# Substitutions in a nanobody against an Mrr domain protein

The target was a restriction endonuclease type IV Mrr domain-containing protein from Thermoprotei.

Target sequence: MVWTWTARKIAKLIRENGVLGKIASLYVASGHAVTLNVKVGEHRVDIVASKDNVKYAIKTHLTSNPVTPKEVEEIANASSKFNAKPTLLIYGSAKIPEETLSKAKELGVKLKRVRKITLTPH

Starting nanobody, numbered sequentially along the chain: QVQLVEYGGGSVQAGGYLRLSCVASGSTSNILVMGWYRQAPGKERELVASIYFGDITNYADSVKGRFTISRDNAKNTVYLQMNSLKPEDTAVYYCAAFVFGDGDYDYWGQGTQVTVSS

Computed backbone of the complex, before any changes:
Amino acid sequence: MVWTWTARKIAKLIRENGVLGKIASLYVASGHAVTLNVKVGEHRVDIVASKDNVKYAIKTHLTSNPVTPKEVEEIANASSKFNAKPTLLIYGSAKIPEETLSKAKELGVKLKRVRKITLTPH
Amino acid sequence: QVQLVEYGGGSVQAGGYLRLSCVASGSTSNILVMGWYRQAPGKERELVASIYFGDITNYADSVKGRFTISRDNAKNTVYLQMNSLKPEDTAVYYCAAFVFGDGDYDYWGQGTQVTVSS
């Protein structure tokens, strides 16, 4: 049963890595290999996901504060250092101001919104 | 404990459609994935479609483009829309769930018959 192996891998990610593990599990469920908390020079990328020889560098926005252009610039810069496609993932309902949208378009950063995931270990 | 009950099986002619539903009850708060397996007489049980939390879906190659899995989170119900049915889709269809908790548990429904005639 192929799903059982994937489901167990996801369960382990969530147990060990909290919210970051929940987010990474969406990528695993989609068929990506993931690595968490990757250091690239002086930058830190929250998730690196790879599938079909394509790499994605993902910075997560976990607070309710508005998403900033600086966060967009940070993931764009980090991703360029190892040829990854940059994503800024908004976990929840934080606002995305027009200046942040404009910066993402300018720098080619994908903005992705994910609803909060309520799965918890007992 | 989780209980799974399938609905919607039946007989149709080739080219027809059916919609299966699977209602989960009991301790359902941490279902990681639900899905559908099928078993034809004399064959091994095979995964047809699955849906993970966050609505990530996967399909067997033999049903891709014809079947659609979906979920109603408020009702703990998963659906399988089966279009363009073929005689080779004839099987008992089982709902299954993987539950994340203190340990990891697999649960199975009793199955529902789908028969597609030429």

All structures and binding outcomes described here were predicted by computer rather than measured.

## F53R/F98Y

With F53R/F98Y, the binder was expected to bind less tightly than the starting design. In CDR2, F53 had lain against target I10, I14, S25, L26, I117 and L119, a largely hydrophobic patch. Arginine lay along target T118 to P121 instead, and binder N30 lost its hydrogen bond to the target backbone. In CDR3, Y98 kept phenylalanine's contacts with target A7 and R8, so uncovering the patch was the likelier cause. The starting design was retained.

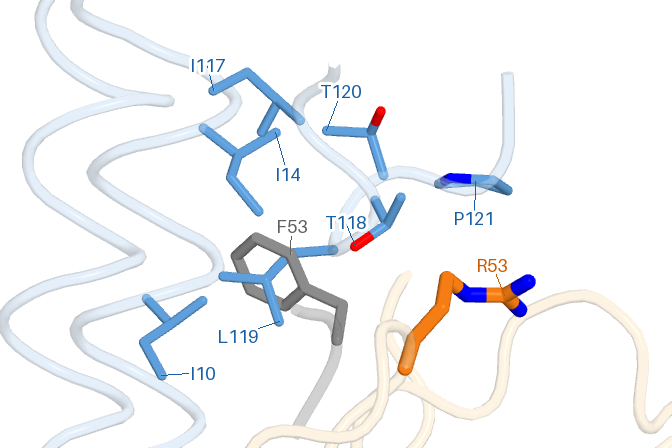
F53R near target I10, I14 and I117 to P121, with the old side chain gray, the new one orange and target residues blue. The close-ups each come from a single predicted structure, whose polar contacts are dashed; the text follows the consensus of the predictions, so the two can differ.

## L32V/D102L

The L32V/D102L substitutions were predicted to reduce affinity greatly. In CDR1, L32 had packed against target I10, A11 and L119, whereas D102 in CDR3 only grazed the target. The shorter valine may have underfilled that site, but the mutant could not be placed reliably and was discarded.

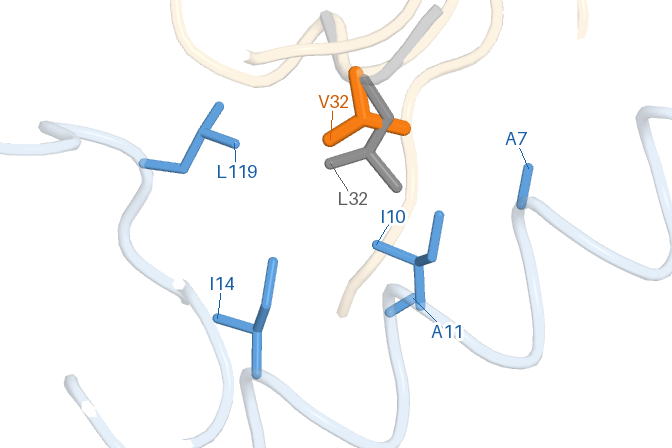
L32V laid onto the earlier pose, near target I10, A11 and L119.

## L32A/M34A/I56N

Predicted affinity for the target after L32A/M34A/I56N: sharply reduced. Alanine removed most of the side chain at 32 and at 34, beside target W3, while asparagine put a polar group where I56 had met target A29 and S30. Lost hydrophobic surface was a plausible cause, though no dependable pose emerged. None was kept.

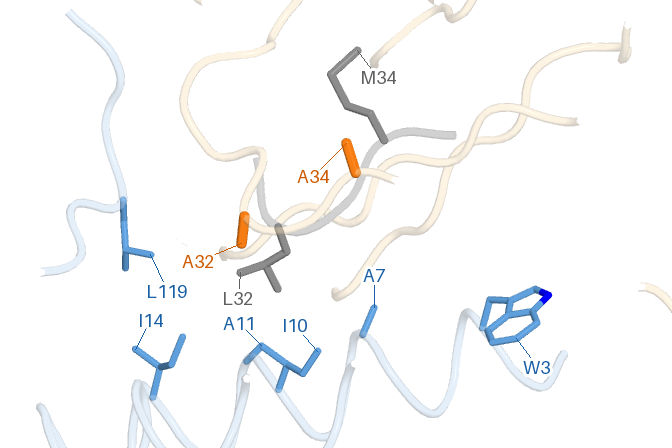
L32A and M34A with target W3, I10, A11 and L119.

## I31F/N58H

I31F/N58H was expected to improve binding. N58 in CDR2 had hardly reached target A29, but histidine formed a hydrogen bond to its backbone. F31, like isoleucine, only brushed target L119. Elsewhere, binder Y37, A97 and W108 gained contacts with target V2 or W3, while I56 left target S30. The histidine bond offered the simplest explanation, although neither substitution was tested alone. This became the best design so far and the parent of the next mutant.

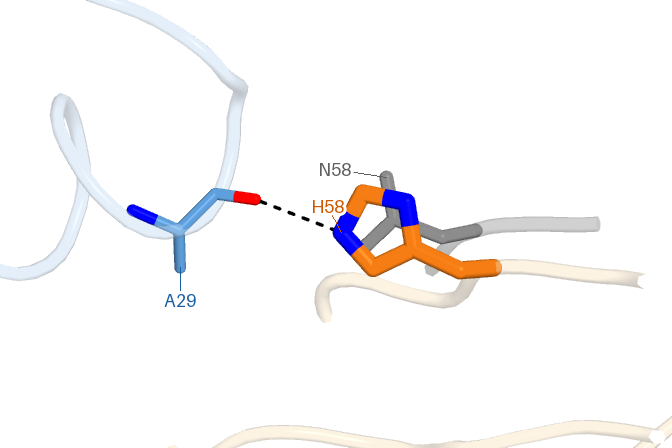
N58H beside target A29.

## V33W/F98I

For predicted binding, V33W/F98I was very harmful. Binder V33 and F98 had both touched target W3, with F98 also covering target A7 and R8. Tryptophan may have crowded this site, and isoleucine lacked the broad aromatic face. Without a credible pose, these remained guesses, and the pair was dropped.

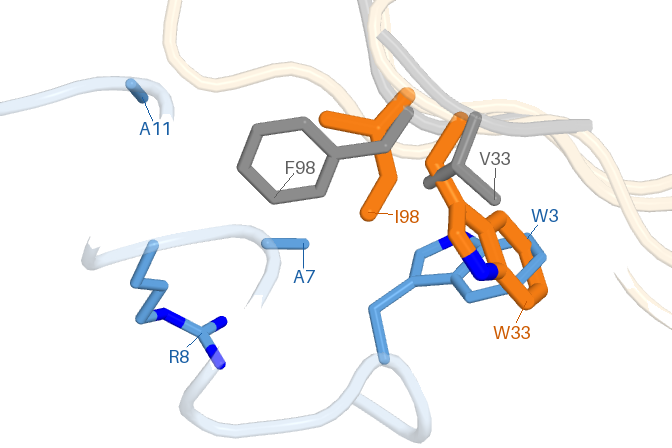
F98I and V33W laid onto the earlier pose, near target W3, A7 and R8.

## I56H/A97I

With I56H/A97I, the binder was expected to bind far less tightly, and no trustworthy complex was obtained. I56 had rested on target L26 and A29, nonpolar partners probably less suited to histidine. A97 had bonded to target W3 through its backbone, which a bulkier side chain might have displaced. Both were set aside.

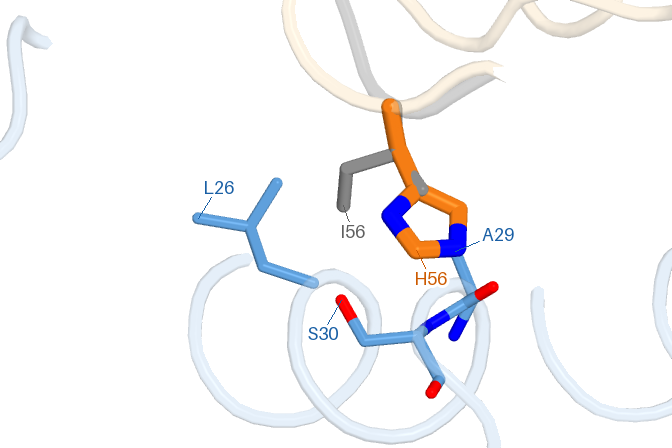
I56H laid onto the earlier pose, near target L26, A29 and S30.

## G35D/Y52R

The G35D/Y52R substitutions were predicted to reduce affinity severely. Binder G35 had sat just within reach of target W3, and Y52 had covered target T6, I10 and A29. Placing charges against these uncharged surfaces was probably costly, though the pose was too uncertain to tell. Neither was carried forward.

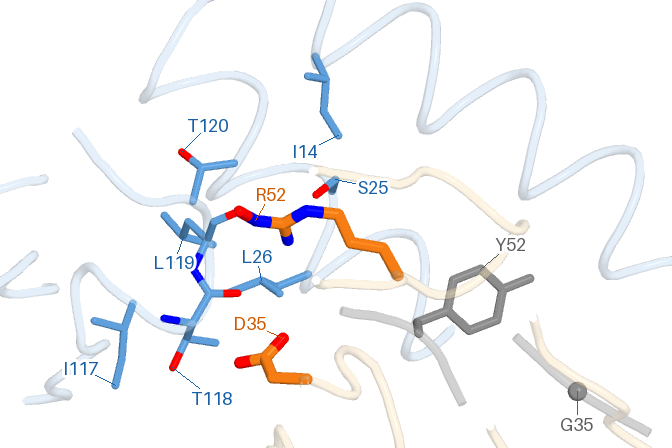
Y52R and G35D, shown with target I14, S25, L26 and I117 to T120.

## S29Q/Y52L

Predicted affinity after S29Q/Y52L: greatly reduced. The binder shifted, and L52 met target Y27 instead of T6, I10 and A29. Binder N30 and Y37 lost their hydrogen bonds to the target backbone. Position 29, marginal as serine, made no lasting contact as glutamine, suggesting that the ring at 52 had helped hold the binder in place. The mutant was rejected.

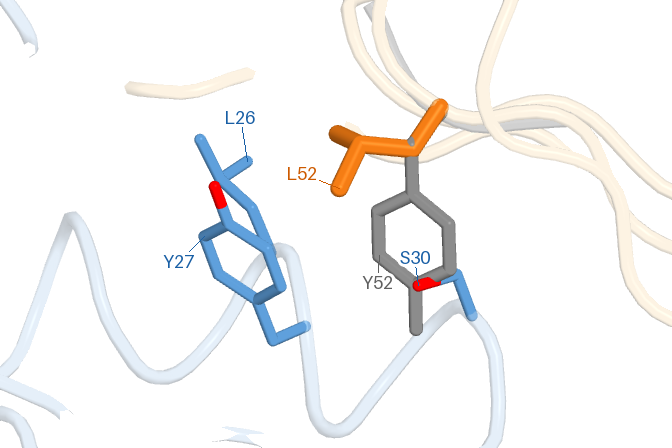
Y52L near target L26, Y27 and S30, with the old binder laid onto the new pose.

## L32V/F53V

L32V/F53V was expected to weaken binding substantially. Binder L32 and F53 had shared target I10 and L119, so shrinking both probably left the hydrophobic patch poorly covered. No reliable pose was found, and the best design so far stood.

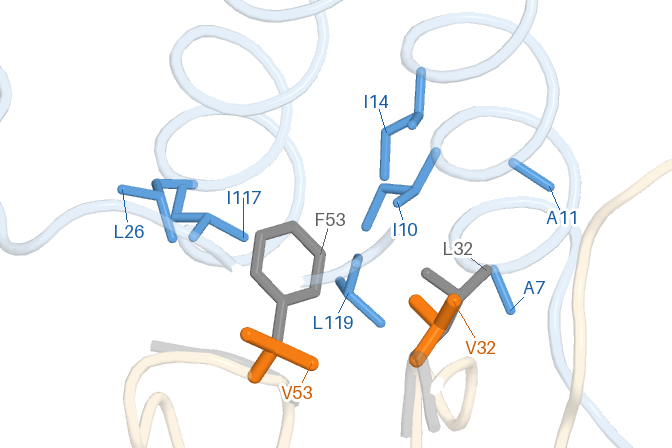
F53V and L32V laid onto the earlier pose, near target I10, I14, L26 and L119.

## L32I

For predicted binding, L32I was beneficial. Isoleucine kept target I10 and A11 and exchanged L119 for A7, while binder F100 picked up target L119. Leucine and isoleucine are the same size, so the gain likely came from a shape that better fitted the target helix. Valine branches similarly but is a carbon shorter, which may have hurt the earlier mutants. L32I joined the best design so far.

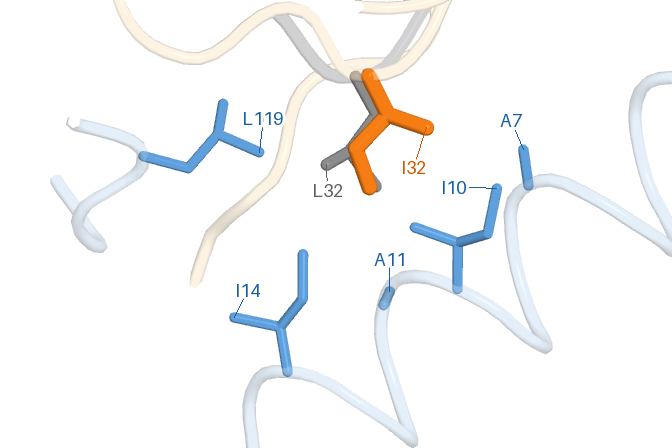
L32I among target A7, I10, A11 and L119.

## F31V/A96L/F98W

With F31V/A96L/F98W, the binder was expected to bind much less tightly. F31 had been peripheral, but binder A96 and F98 both lay against target W3. Enlarging them together may have left too little room for that tryptophan, although no convincing pose was available to confirm it. The mutant was abandoned.

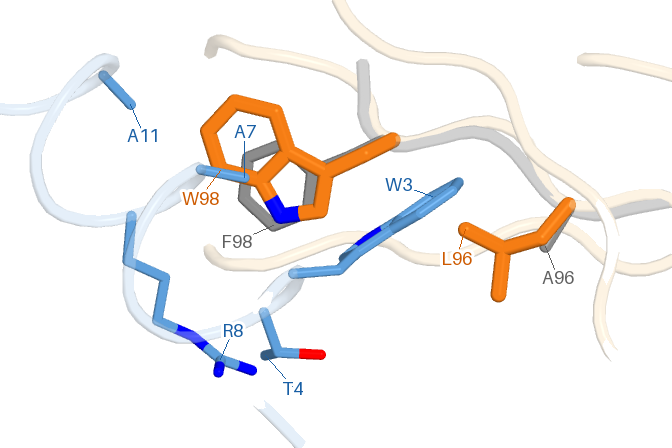
F98W and A96L laid onto the earlier pose, near target W3, A7 and R8.

## F53L/H58Y

The F53L/H58Y substitutions were predicted to reduce affinity markedly, leaving the binder's placement unresolved. Leucine offered the target's hydrophobic patch less surface than F53, and tyrosine may have been unable to reproduce the bond from H58 to target A29. Either could have been responsible, and neither was kept.

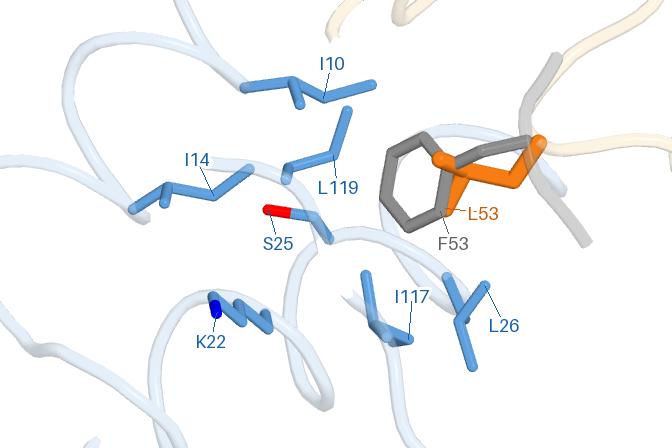
F53L laid onto the earlier pose, near target I10, L26, I117 and L119.

## Y52F/F53Y/F100I

Predicted affinity after Y52F/F53Y/F100I: reduced. F52 preserved tyrosine's contacts, and Y53 stayed on the patch while adding hydrogen bonds to target S25 and the K22 backbone. In CDR3, however, F100 had spanned target A11, I14, R15 and L119 to P121, whereas isoleucine reached only A11 and R15. Binder I32 also lost target A11. The lost packing may have outweighed the new bonds, and the mutant was not adopted.

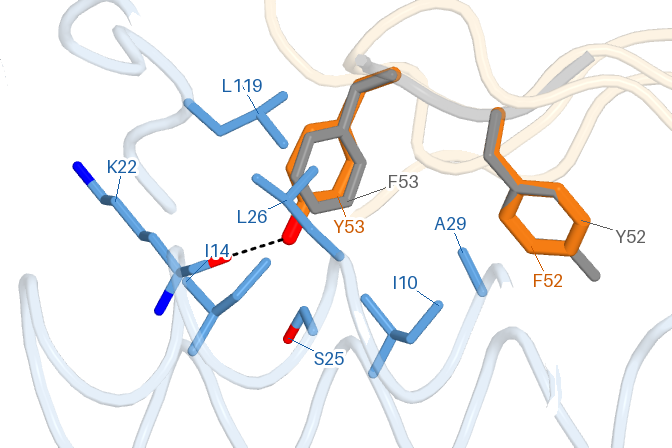
F53Y and Y52F with target I10, K22, S25, L26 and A29.

## F31Y/D104G

F31Y/D104G was expected to leave binding about as it was. Position 31 stayed peripheral. Glycine removed the salt bridge from D104 in CDR3 to target R15, and binder F100 also lost touch with that arginine. The bridge apparently contributed little, as is common for ion pairs exposed to water. The best design so far was unchanged.

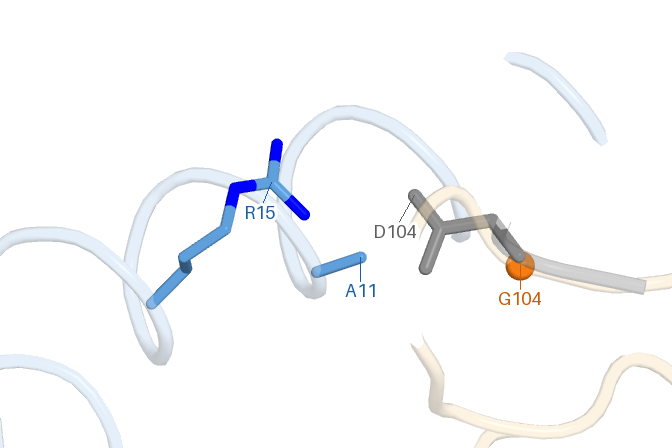
D104G near target A11 and R15.

## Y52F/G54Y/F100L

For predicted binding, Y52F/G54Y/F100L was beneficial. G54 in CDR2 had only skimmed target L26. Tyrosine packed against target L26, V114 and R115 and hydrogen-bonded to both the backbone and side chain of R115. F52 again kept its contacts, and L100 retained all of phenylalanine's partners except target R15. The added surface at 54 was the likeliest source of the gain, though it was not isolated. All three were carried forward.

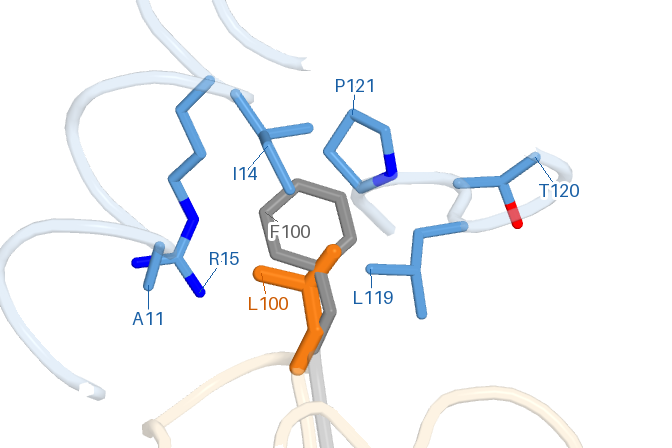
F100L among target A11, I14, R15 and L119 to P121.

## G101N

With G101N, the binder was expected to bind about as tightly. The backbone of G101 in CDR3 had hydrogen-bonded to target R15, whereas asparagine only grazed target R15 and H122. This again suggested that polar contacts with R15 mattered little. Glycine was retained.

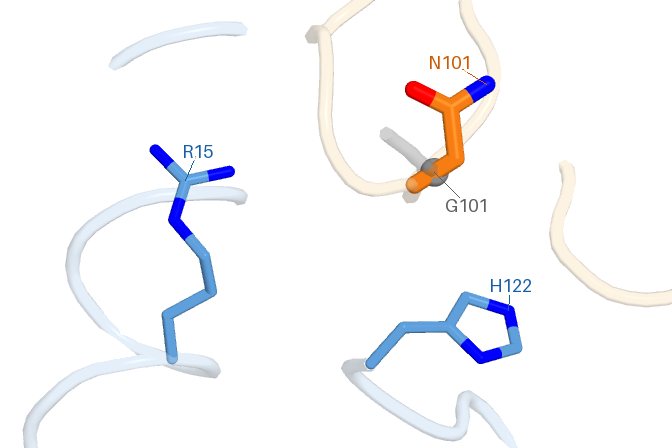
G101N beside target R15 and H122.

## L100V

The L100V substitution was predicted to reduce affinity. Valine held only target A11, giving up I14, L119, T120 and P121. Isoleucine had lost the same partners, so side chains that branch next to the backbone seemed unable to span from the target helix to its C-terminal loop. Leucine stayed.

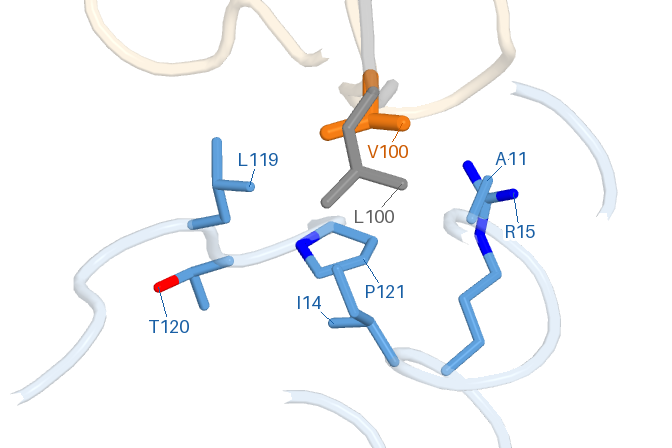
L100V with target A11, I14 and L119 to P121.

## F31Y

Predicted affinity after F31Y: essentially unchanged. Either ring only brushed target L119, so the added hydroxyl apparently found nothing useful to do. This also supported reading the earlier D104G as neutral. Phenylalanine was kept.

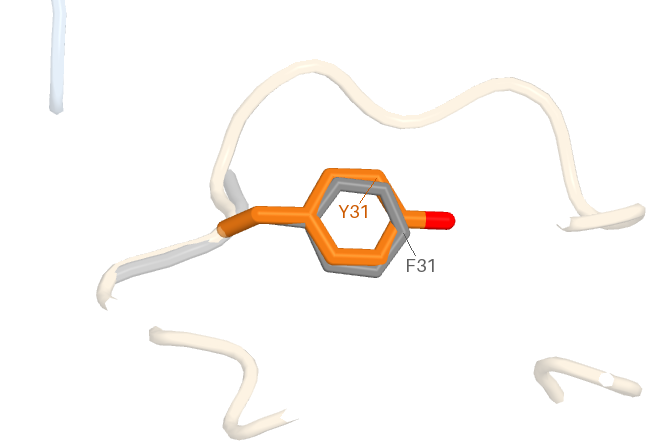
F31Y, with no target residue close enough to be drawn.

## The final design and what the predictions favored

The best design overall carried I31F/L32I/Y52F/G54Y/N58H/F100L. Its interface was modelled with confidence, and it was predicted to bind far better than the starting nanobody.

Final sequence: QVQLVEYGGGSVQAGGYLRLSCVASGSTSNFIVMGWYRQAPGKERELVASIFFYDITHYADSVKGRFTISRDNAKNTVYLQMNSLKPEDTAVYYCAAFVLGDGDYDYWGQGTQVTVSS

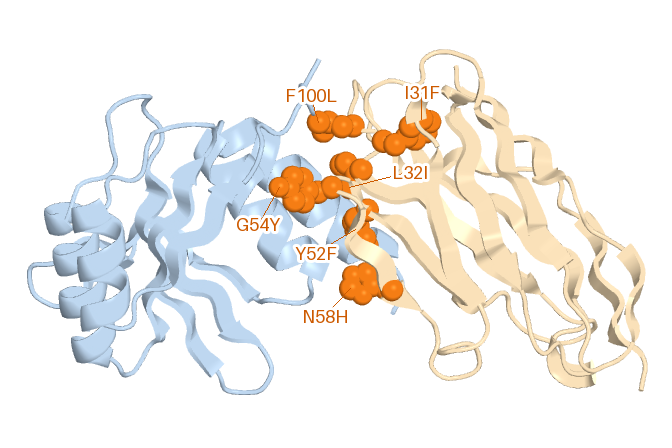
The final complex, with the target pale blue, the binder pale orange and the side chains that differ from the start as orange spheres.

The predictions favored close hydrophobic coverage of target I10, A11, I14, L26 and L119. On the binder, that meant isoleucine at 32, an aromatic ring at 52, phenylalanine at 53, isoleucine at 56, and leucine or phenylalanine reaching across from 100. The best design also had tyrosine at 54 and histidine at 58, bonding to target R115 and A29, though both arrived with other substitutions.

Around target W3, the predictions favored leaving binder V33, G35, A96, A97 and F98 alone, along with framework residues Y37 and L47, which were never varied. Mutants with added bulk there, charges at 35, 52 or 53, or smaller side chains at 32 or 53 all fared worse, although always in combination. Branching next to the backbone at 100 was also disfavored. Positions 31, 101 and 104 tolerated some change, and polar contacts with target R15 appeared less valuable than well-fitted nonpolar packing.